Side-chain replacements in a minibinder against a Paenibacillus rigui protein

The target was the copper amine oxidase-like N-terminal domain-containing protein of Paenibacillus rigui.

Target sequence: MIGKVVDGVVDVTVNGNKLNSQAITIDGTSYLPVRDIGNVLGLKVDYDTATGVIVNTPSTDKQDKIKELGEKSREIFEERKKINDTIILPYEIDNGKPKDDDYYGAKKKIDEMTTELNDIYNKLQEISKQK

Starting binder: NSEEDLEEALEIISIFAPVFKFDDDEVSILVSAVKRRASRGGSSFKSLLKTFFKVIEIIADIRERRKQ

A model of the two together, with the target as the first chain:
Amino acid sequence: MIGKVVDGVVDVTVNGNKLNSQAITIDGTSYLPVRDIGNVLGLKVDYDTATGVIVNTPSTDKQDKIKELGEKSREIFEERKKINDTIILPYEIDNGKPKDDDYYGAKKKIDEMTTELNDIYNKLQEISKQK
Amino acid sequence: NSEEDLEEALEIISIFAPVFKFDDDEVSILVSAVKRRASRGGSSFKSLLKTFFKVIEIIADIRERRKQ
């Protein structure tokens, strides 16, 4: 590297995500911190003095389970909020509106969805115990 | 150990954030809340997850209020 001229500094994009770090180009070769790429891709980047930089994929089974639980959680949060805002909240705003079968049915559904979220919470705790 | 629990919770946040389509500010709120809970002492992975889910609900509520 001594005596070489830096050709330029360029932005780096990984899967459509622009990194905060830039690449340095020397004689047509681009160099960038591997940790930044790993962080954007969800890879573990470690260093060992005997081996050098180590890049590992996390267990795809564990990550896939967490992502699936995340997608399910998002759907439940969105639907539960929709039920609360469109059905429950009008009864709370209007003090004179008597609670009827629609209200109690919505409350029951919200309780069931809250139980589903608690189940996901417990599954995340179990996954955290796995190596 | 609380440092390992925090790292695991942050990993879950990194996976959930794209799924919920949270922007950088919302991710920062989640990360800060989980880190604050971890720093209080007596924290567990269970308590970090409770904080995480609670803050997700708050973020969703704030988004909806801004649209109304």
């Amino acid at each position: 590297m001594i005596g070489k001229v830096v050709d330029g500094v360029v932005d780096v994009t990984v899967n459509g995500n622009k990194l905060n770090s830039q690449a340095i180009t020397i004689d047509g070769t681009s160099y960038l911190p591997v940790r930044d790429i790993g962080n954007v891709l969800g890879l573990k980047v470690d260093y060992d003095t005997a081996t050098g930089v180590i890049v590992n994929t996390p267990s795809t089974d564990k990550q896939d389970k967490i992502k699936e639980l995340g997608e399910k959680s998002r759907e439940i949060f969105e639907e539960r909020k929709k039920i609360n805002d469109t059905i429950i909240l009008p009864y709370e705003i209007d003090n004179g509106k008597p609670k009827d079968d629609d209200y109690y049915g919505a409350k029951k559904k919200i309780d069931e969805m809250t139980t589903e979220l608690n189940d996901i919470y417990n599954k995340l705790q179990e996954i955290s115990k796995q190596k | 150990n609380s440092e390992e629990d925090l790292e695991e919770a942050l990993e879950i946040i990194s996976i959930f954030a794209p799924v919920f389509k949270f922007d950088d500010d919302e991710v920062s709120i989640l990360v800060s809340a989980v880190k604050r809970r971890a720093s209080r002492g007596g924290s567990s992975f269970k308590s970090l997850l409770k904080t995480f889910f609670k803050v997700i609900e708050i973020i969703a509520d704030i988004r909806e209020r801004r649209k109304q």

All structures and binding effects described here were computed, and none was measured.

Step 1. The starting binder was the first parent, meaning the best design so far. With Ile15 to Tyr and Leu49 to Tyr in place, it was predicted to bind far worse and was kept unaltered. Ile15, on binder helix 1, had rested against the target's Gln63, Ile66 and Lys67, while Leu49, on helix 3, met target Tyr121, Leu124 and Gln125. The variant could not be placed reliably. Bulky rings may have crowded sites suited to aliphatic side chains.

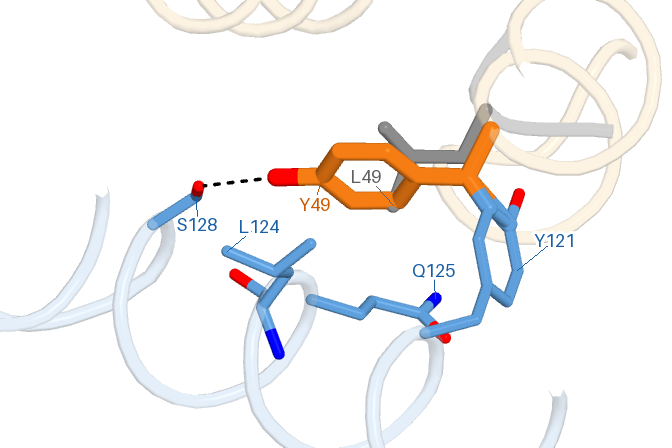
Binder Leu49 to Tyr near target Tyr121, Leu124, Gln125 and Ser128, with the old side chain gray, the new one orange and target residues blue. In every panel, a dashed line is a polar contact in that particular model; the description keeps to bonds found in a majority of the models.

Step 2. For Phe16 to Met, Ala60 to Tyr and Asp61 to Ser, the prediction was improved binding, and this variant became the parent. Met16 kept the contacts with target Ile66 and Gly70 and also reached Leu124. Where Ala60 had made no lasting contact, Tyr60 lay against target Glu78 and Lys81 and hydrogen-bonded to Glu78. The added contacts may have outweighed the loss of Asp61's salt bridge to target Lys81 and of binder Val19's contact with target Arg74.

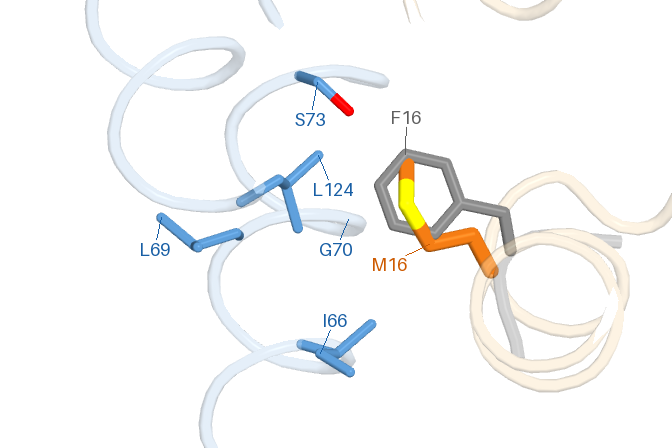
Binder Phe16 to Met, with target Ile66, Leu69, Gly70, Ser73 and Leu124.

Step 3. Predicted binding was preserved under Lys46 to Arg, Leu49 to Met and Tyr60 to Leu, so the parent stayed. Arg46 added hydrogen bonds to target Asn122 and Gln125. Met49 retained only target Tyr121, although binder Phe45 picked up target Leu124. Leu60 exchanged target Glu78 and Lys81 for Phe77. Gains and losses may have cancelled.

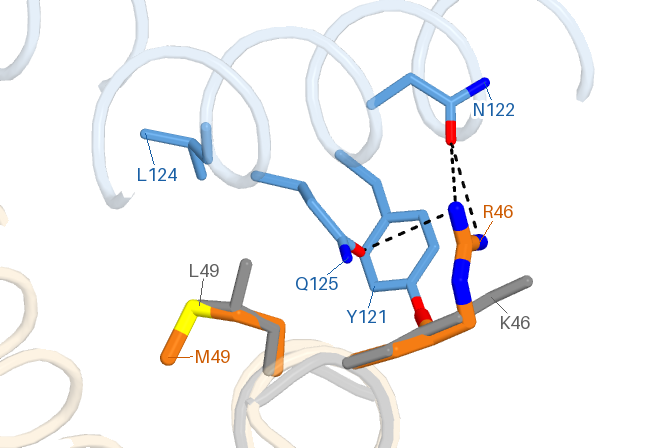
Binder Lys46 to Arg and Leu49 to Met, with target Tyr121, Asn122, Leu124 and Gln125.

Step 4. After Ile12 to Arg, Val19 to Leu and Lys50 to Ile, modelled binding deteriorated sharply, and the variant was dropped. No dependable complex emerged. In the parent, Ile12 had touched target Ile66, Val19 had sat against target Gly70 and Glu71, and Lys50 had only grazed target Tyr121. A charged arginine beside the nonpolar Ile66 was a plausible liability, though it was not tested alone.

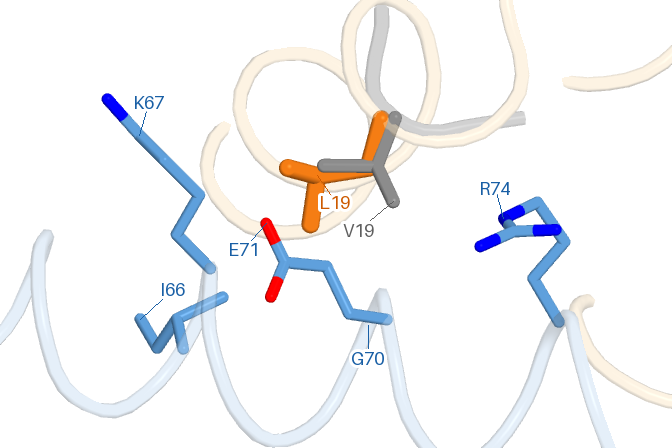
Binder Val19 to Leu, overlaid on the parent's pose, with target Ile66, Lys67, Gly70, Glu71 and Arg74.

Step 5. With Glu4 to Gly, Leu49 to Ile and Glu64 to Tyr, the binder was expected to bind about as well as the parent, which was retained. Position 4 made no stable contact either way. Ile49 held target Tyr121 but lost Leu124 and Gln125, and binder Phe45 again took up target Leu124. Tyr64 stayed against target Lys81 and removed a negative charge near target Asp85, with no evident net benefit.

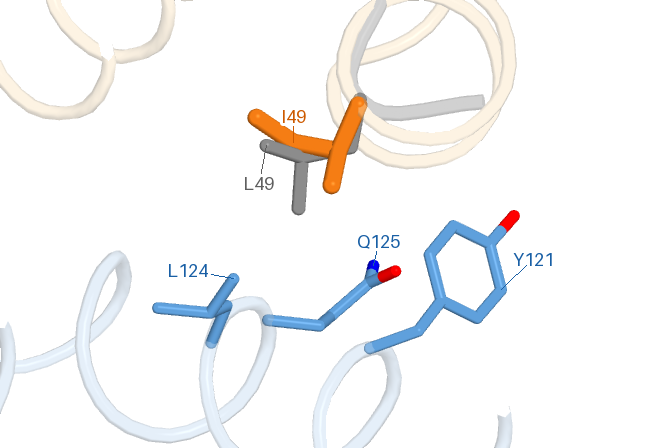
Binder Leu49 to Ile, with target Tyr121, Leu124 and Gln125.

Step 6. Glu8 to Asp, Met16 to Phe and Ser61 to Asp strengthened predicted binding and gave the next parent. The restored Phe16 covered target Ile66, Leu69, Gly70 and Leu124, a largely nonpolar patch suited to a flat ring. Asp61 recovered its salt bridge to target Lys81, while the shorter Asp8 gave up the one to target Lys62. Binder Glu11 also hydrogen-bonded to target Gln63, and binder Val19 regained target Arg74. Only Asp8 and Tyr60 now differed from the start.

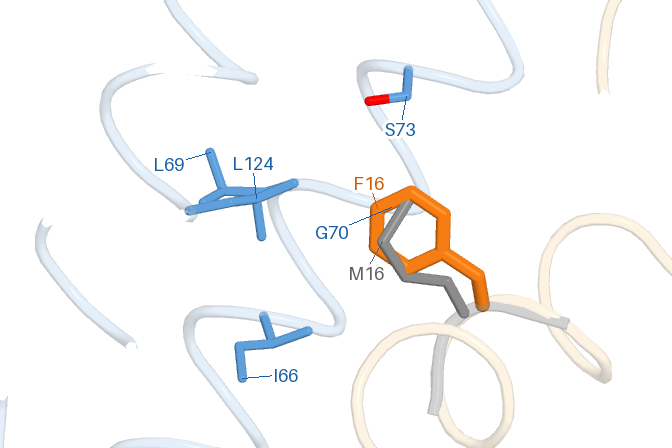
Binder Met16 to Phe, with target Ile66, Leu69, Gly70, Ser73 and Leu124.

Step 7. Under Val19 to Ile and Lys50 to Leu, computed binding was essentially unchanged, and neither replacement was kept. Ile19 added target Lys67 to valine's contacts with Gly70, Glu71 and Arg74, while binder Phe16 lost target Leu69. Leu50 leaned on target Tyr121 as lysine had, suggesting that this contact needed a carbon chain more than a charge.

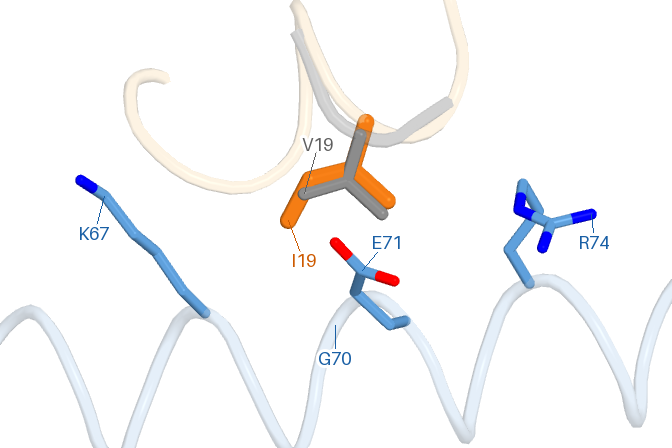
Binder Val19 to Ile, with target Lys67, Gly70, Glu71 and Arg74.

Step 8. Predicted binding after Ile15 to Val, Leu49 to Glu and Ile56 to Ala fell steeply, leaving the parent in place. The variant had no trustworthy binding geometry. Its replacements trimmed the side chains facing target Ile66 and Phe77 and introduced a carboxylate where Leu49 had met target Tyr121 and Leu124. Lost nonpolar surface and the cost of burying a charge could both have contributed.

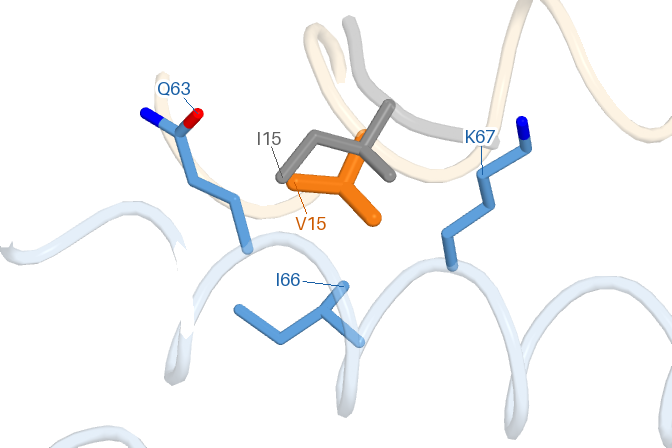
Binder Ile15 to Val, overlaid on the parent's pose, with target Gln63, Ile66 and Lys67.

Step 9. Carrying Ile15 to Tyr, Lys46 to Gln and Ile56 to Met, the binder was modelled to bind far worse, and the parent stood. The contacts did not explain this. Gln46 still met target Tyr121 and Gln125, and Met56 still met target Phe77. Tyr15 kept isoleucine's partners and hydrogen-bonded to target Gln63, while binder Glu11 lost its bond to that residue. The tyrosine, shared with step 1, was a suspect.

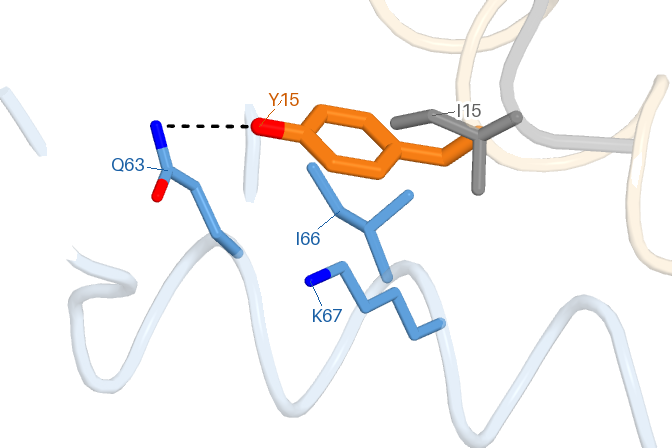
Binder Ile15 to Tyr, with target Gln63, Ile66 and Lys67.

Step 10. For Asp8 to Ser, Lys46 to Asn and Tyr60 to Leu, the prediction matched the parent's, and the parent was kept. Ser8 brushed target Ser128 as lightly as aspartate had. Asn46 stayed against target Tyr121 and Gln125 but lost a backbone hydrogen bond with Tyr121. Leu60 again turned from target Glu78 and Lys81 to Phe77, suggesting that nonpolar contact could stand in for tyrosine's interactions.

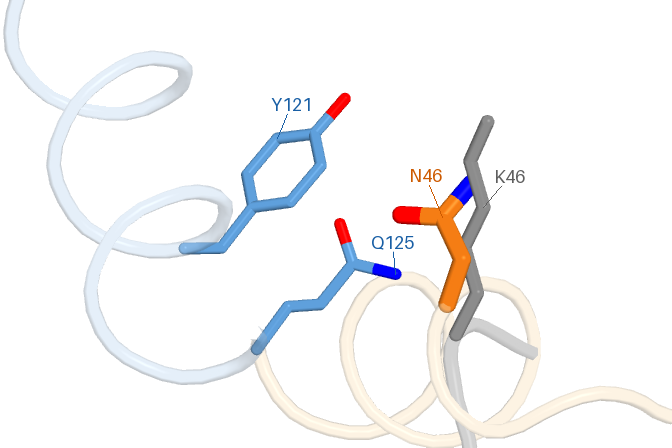
Binder Lys46 to Asn, with target Tyr121 and Gln125.

Step 11. Modelled binding was severely impaired under Phe45 to Asn and Tyr60 to Glu, and both were discarded. The binder shifted on the target. Asn45 hydrogen-bonded to target Ser128 but no longer lay against Gln125. Glu60 only skimmed target Phe77 and Lys81, and its charge may have been unwelcome near target Glu78. New contacts from binder Ile12 and Phe16 evidently did not compensate.

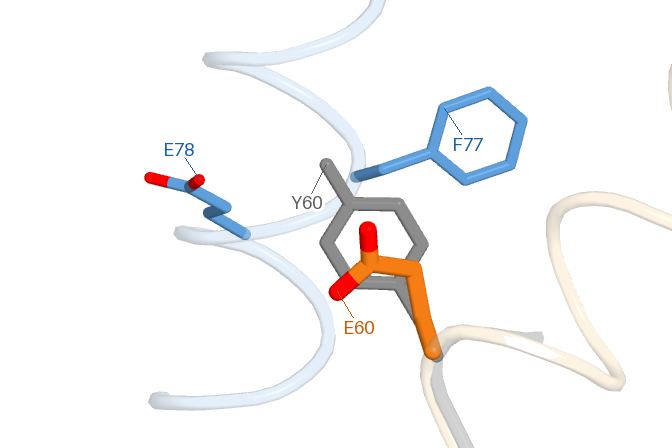
Binder Tyr60 to Glu, with the parent overlaid on the variant's pose and target Phe77 and Glu78 drawn.

Step 12. After Phe45 to Leu and Ile56 to Tyr, predicted binding improved, and both replacements passed into the parent. Leu45 kept target Gln125 and released Ser128. Tyr56 retained the contact with target Phe77 and added a hydrogen bond to Glu78, a sensible pairing for a hydroxyl-bearing ring. Helix 1 contacts also rearranged, with binder Val19 trading target Arg74 for Lys67 and binder Phe20 gaining target Gly70. Neither replacement could be credited alone.

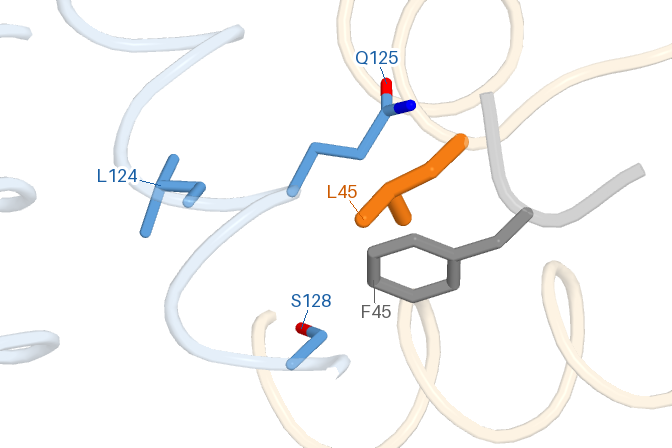
Binder Phe45 to Leu, with target Leu124, Gln125 and Ser128.

Step 13. With Phe16 to Thr, Leu45 to Pro and Leu49 to Phe, the binder was expected to bind worse, so the parent remained. The small Thr16 held target Ile66 but lost Gly70 and Leu124, probably leaving that patch underfilled. Pro45 still touched target Gln125. Phe49 gained Gln125 too, but binder Lys46 and Lys50 no longer rested on target Tyr121, perhaps displaced by the larger ring.

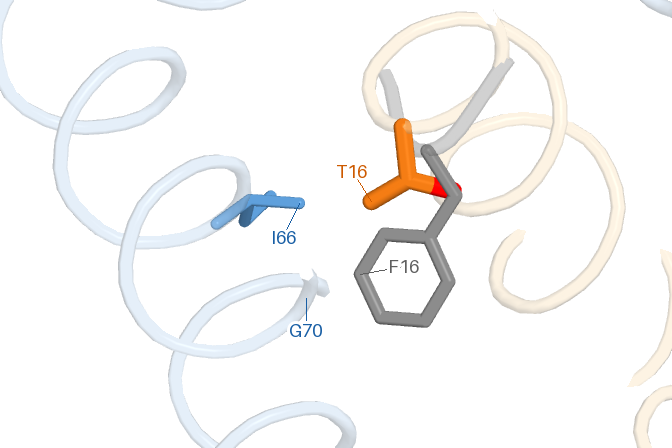
Binder Phe16 to Thr, with the parent overlaid on the variant's pose and target Ile66 and Gly70 drawn.

Step 14. Phe16 to Ser, Lys46 to Tyr and Tyr56 to Ser greatly weakened predicted binding and were not adopted. The binder's placement became uncertain. The serines removed the rings that had covered target Ile66, Gly70 and Leu124 on one side and Phe77 on the other, a likely cost. The effect of Tyr46, where lysine had met target Tyr121 and Asn122, could not be separated.

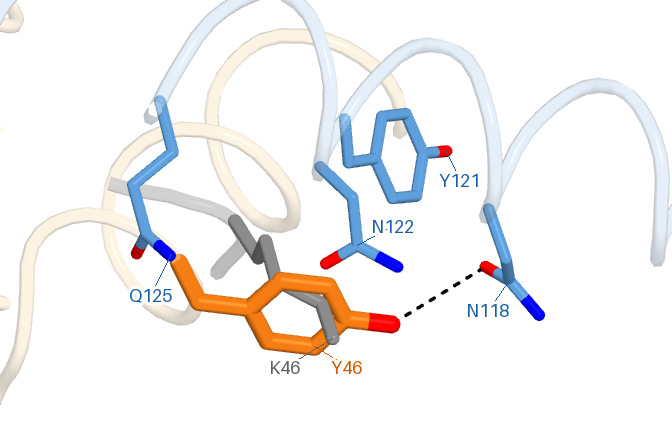
Binder Lys46 to Tyr, with target Asn118, Tyr121, Asn122 and Gln125.

Step 15. Under Glu11 to Arg, Ile15 to Thr and Phe16 to Tyr, computed binding was much poorer, and the parent was retained. Arg11 lost glutamate's faint contact with target Lys62, Thr15 lost target Gln63, and Tyr16 lost target Leu124. Binder Phe20 also left target Gly70. The new hydroxyl groups gained no hydrogen bonds to the target and may have suited the surroundings of its Ile66 poorly.

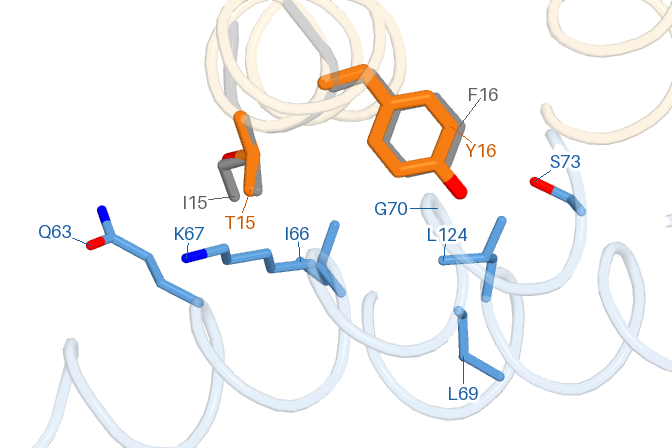
Binder Phe16 to Tyr and Ile15 to Thr, with target Gln63, Ile66, Lys67, Leu69, Gly70, Ser73 and Leu124.

Step 16. Modelled binding after Glu11 to Tyr, Val19 to Ser and Glu57 to Leu declined heavily, and the variant was set aside. Tyr11 made only glancing contacts. Ser19 hydrogen-bonded to target Glu71 but lost Lys67. Leu57 stayed against target Phe77 and Lys81 but could not form glutamate's salt bridge with Lys81. The binder moved and its Tyr56 left target Phe77, suggesting that the replaced side chains had helped set its position.

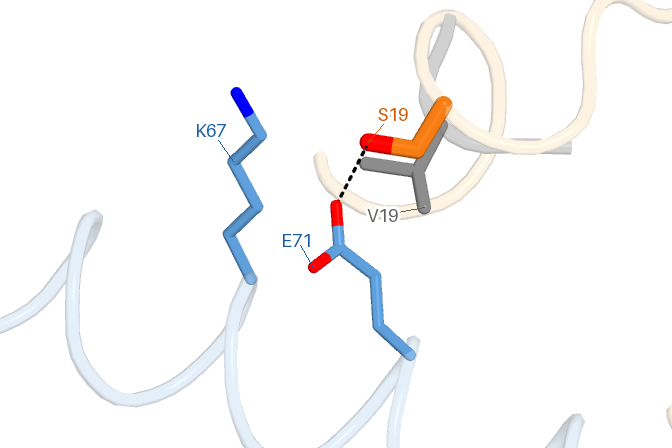
Binder Val19 to Ser, with the parent overlaid on the variant's pose and target Lys67 and Glu71 drawn.

Step 17. With Leu45 to Tyr, Tyr56 to Arg and Tyr60 to Glu, the binder was predicted to bind far worse, and the parent stayed. No credible complex was obtained. Charged side chains had replaced both tyrosines covering target Phe77, Glu78 and Lys81, which plausibly dismantled that part of the interface. Glu60 recurred from step 11, although again alongside a replacement at position 45, facing target Gln125.

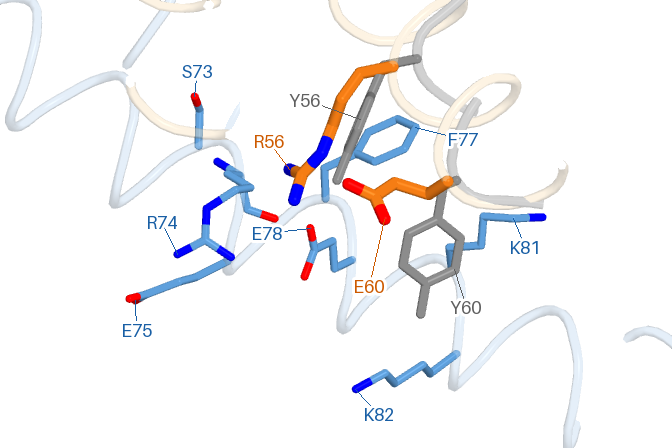
Binder Tyr56 to Arg and Tyr60 to Glu, overlaid on the parent's pose, with target Ser73, Arg74, Glu75, Phe77, Glu78, Lys81 and Lys82.

The best design was the parent from step 12, carrying Glu8 to Asp, Phe45 to Leu, Ile56 to Tyr and Ala60 to Tyr. It was predicted to bind far better than the start, with a confidently modelled interface.

Final binder: NSEEDLEDALEIISIFAPVFKFDDDEVSILVSAVKRRASRGGSSLKSLLKTFFKVYEIIYDIRERRKQ

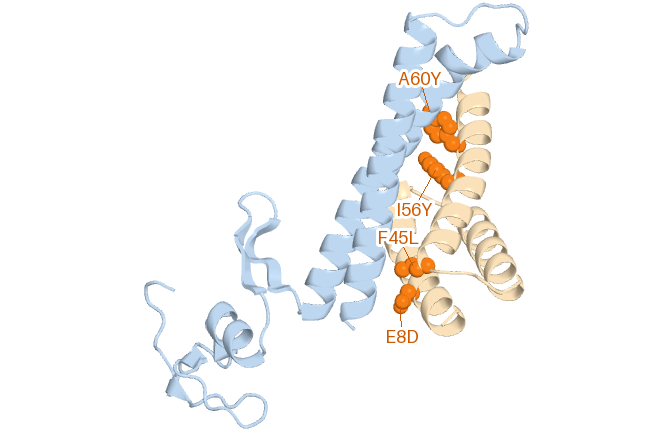
The final complex, with the target pale blue, the binder pale orange and side chains differing from the start as orange spheres.

On binder helix 1, the predictions favored nonpolar side chains along the target's Ile66 and Gly70: Ile12, Ile15, Phe16, and Val or Ile at 19, beside the untested Phe20. Met was workable at 16, whereas Ser, Thr and Tyr appeared only in poorer designs, as did every replacement of Ile15.

On binder helix 3, they favored Leu at 45 near target Gln125 and an aliphatic residue at 49 against target Tyr121, with more latitude at 46 and 50. Around target Phe77, where the binder's Phe53 was never varied, they favored Tyr56 reaching target Glu78, Tyr or Leu at 60, and acidic residues at 57 and 61 paired with target Lys81. They argued against charges at binder positions 12, 49, 56 and 60, and against exchanging nonpolar coverage for a small hydrogen-bonding side chain. Since replacements were always tested in groups, these preferences remained inferences.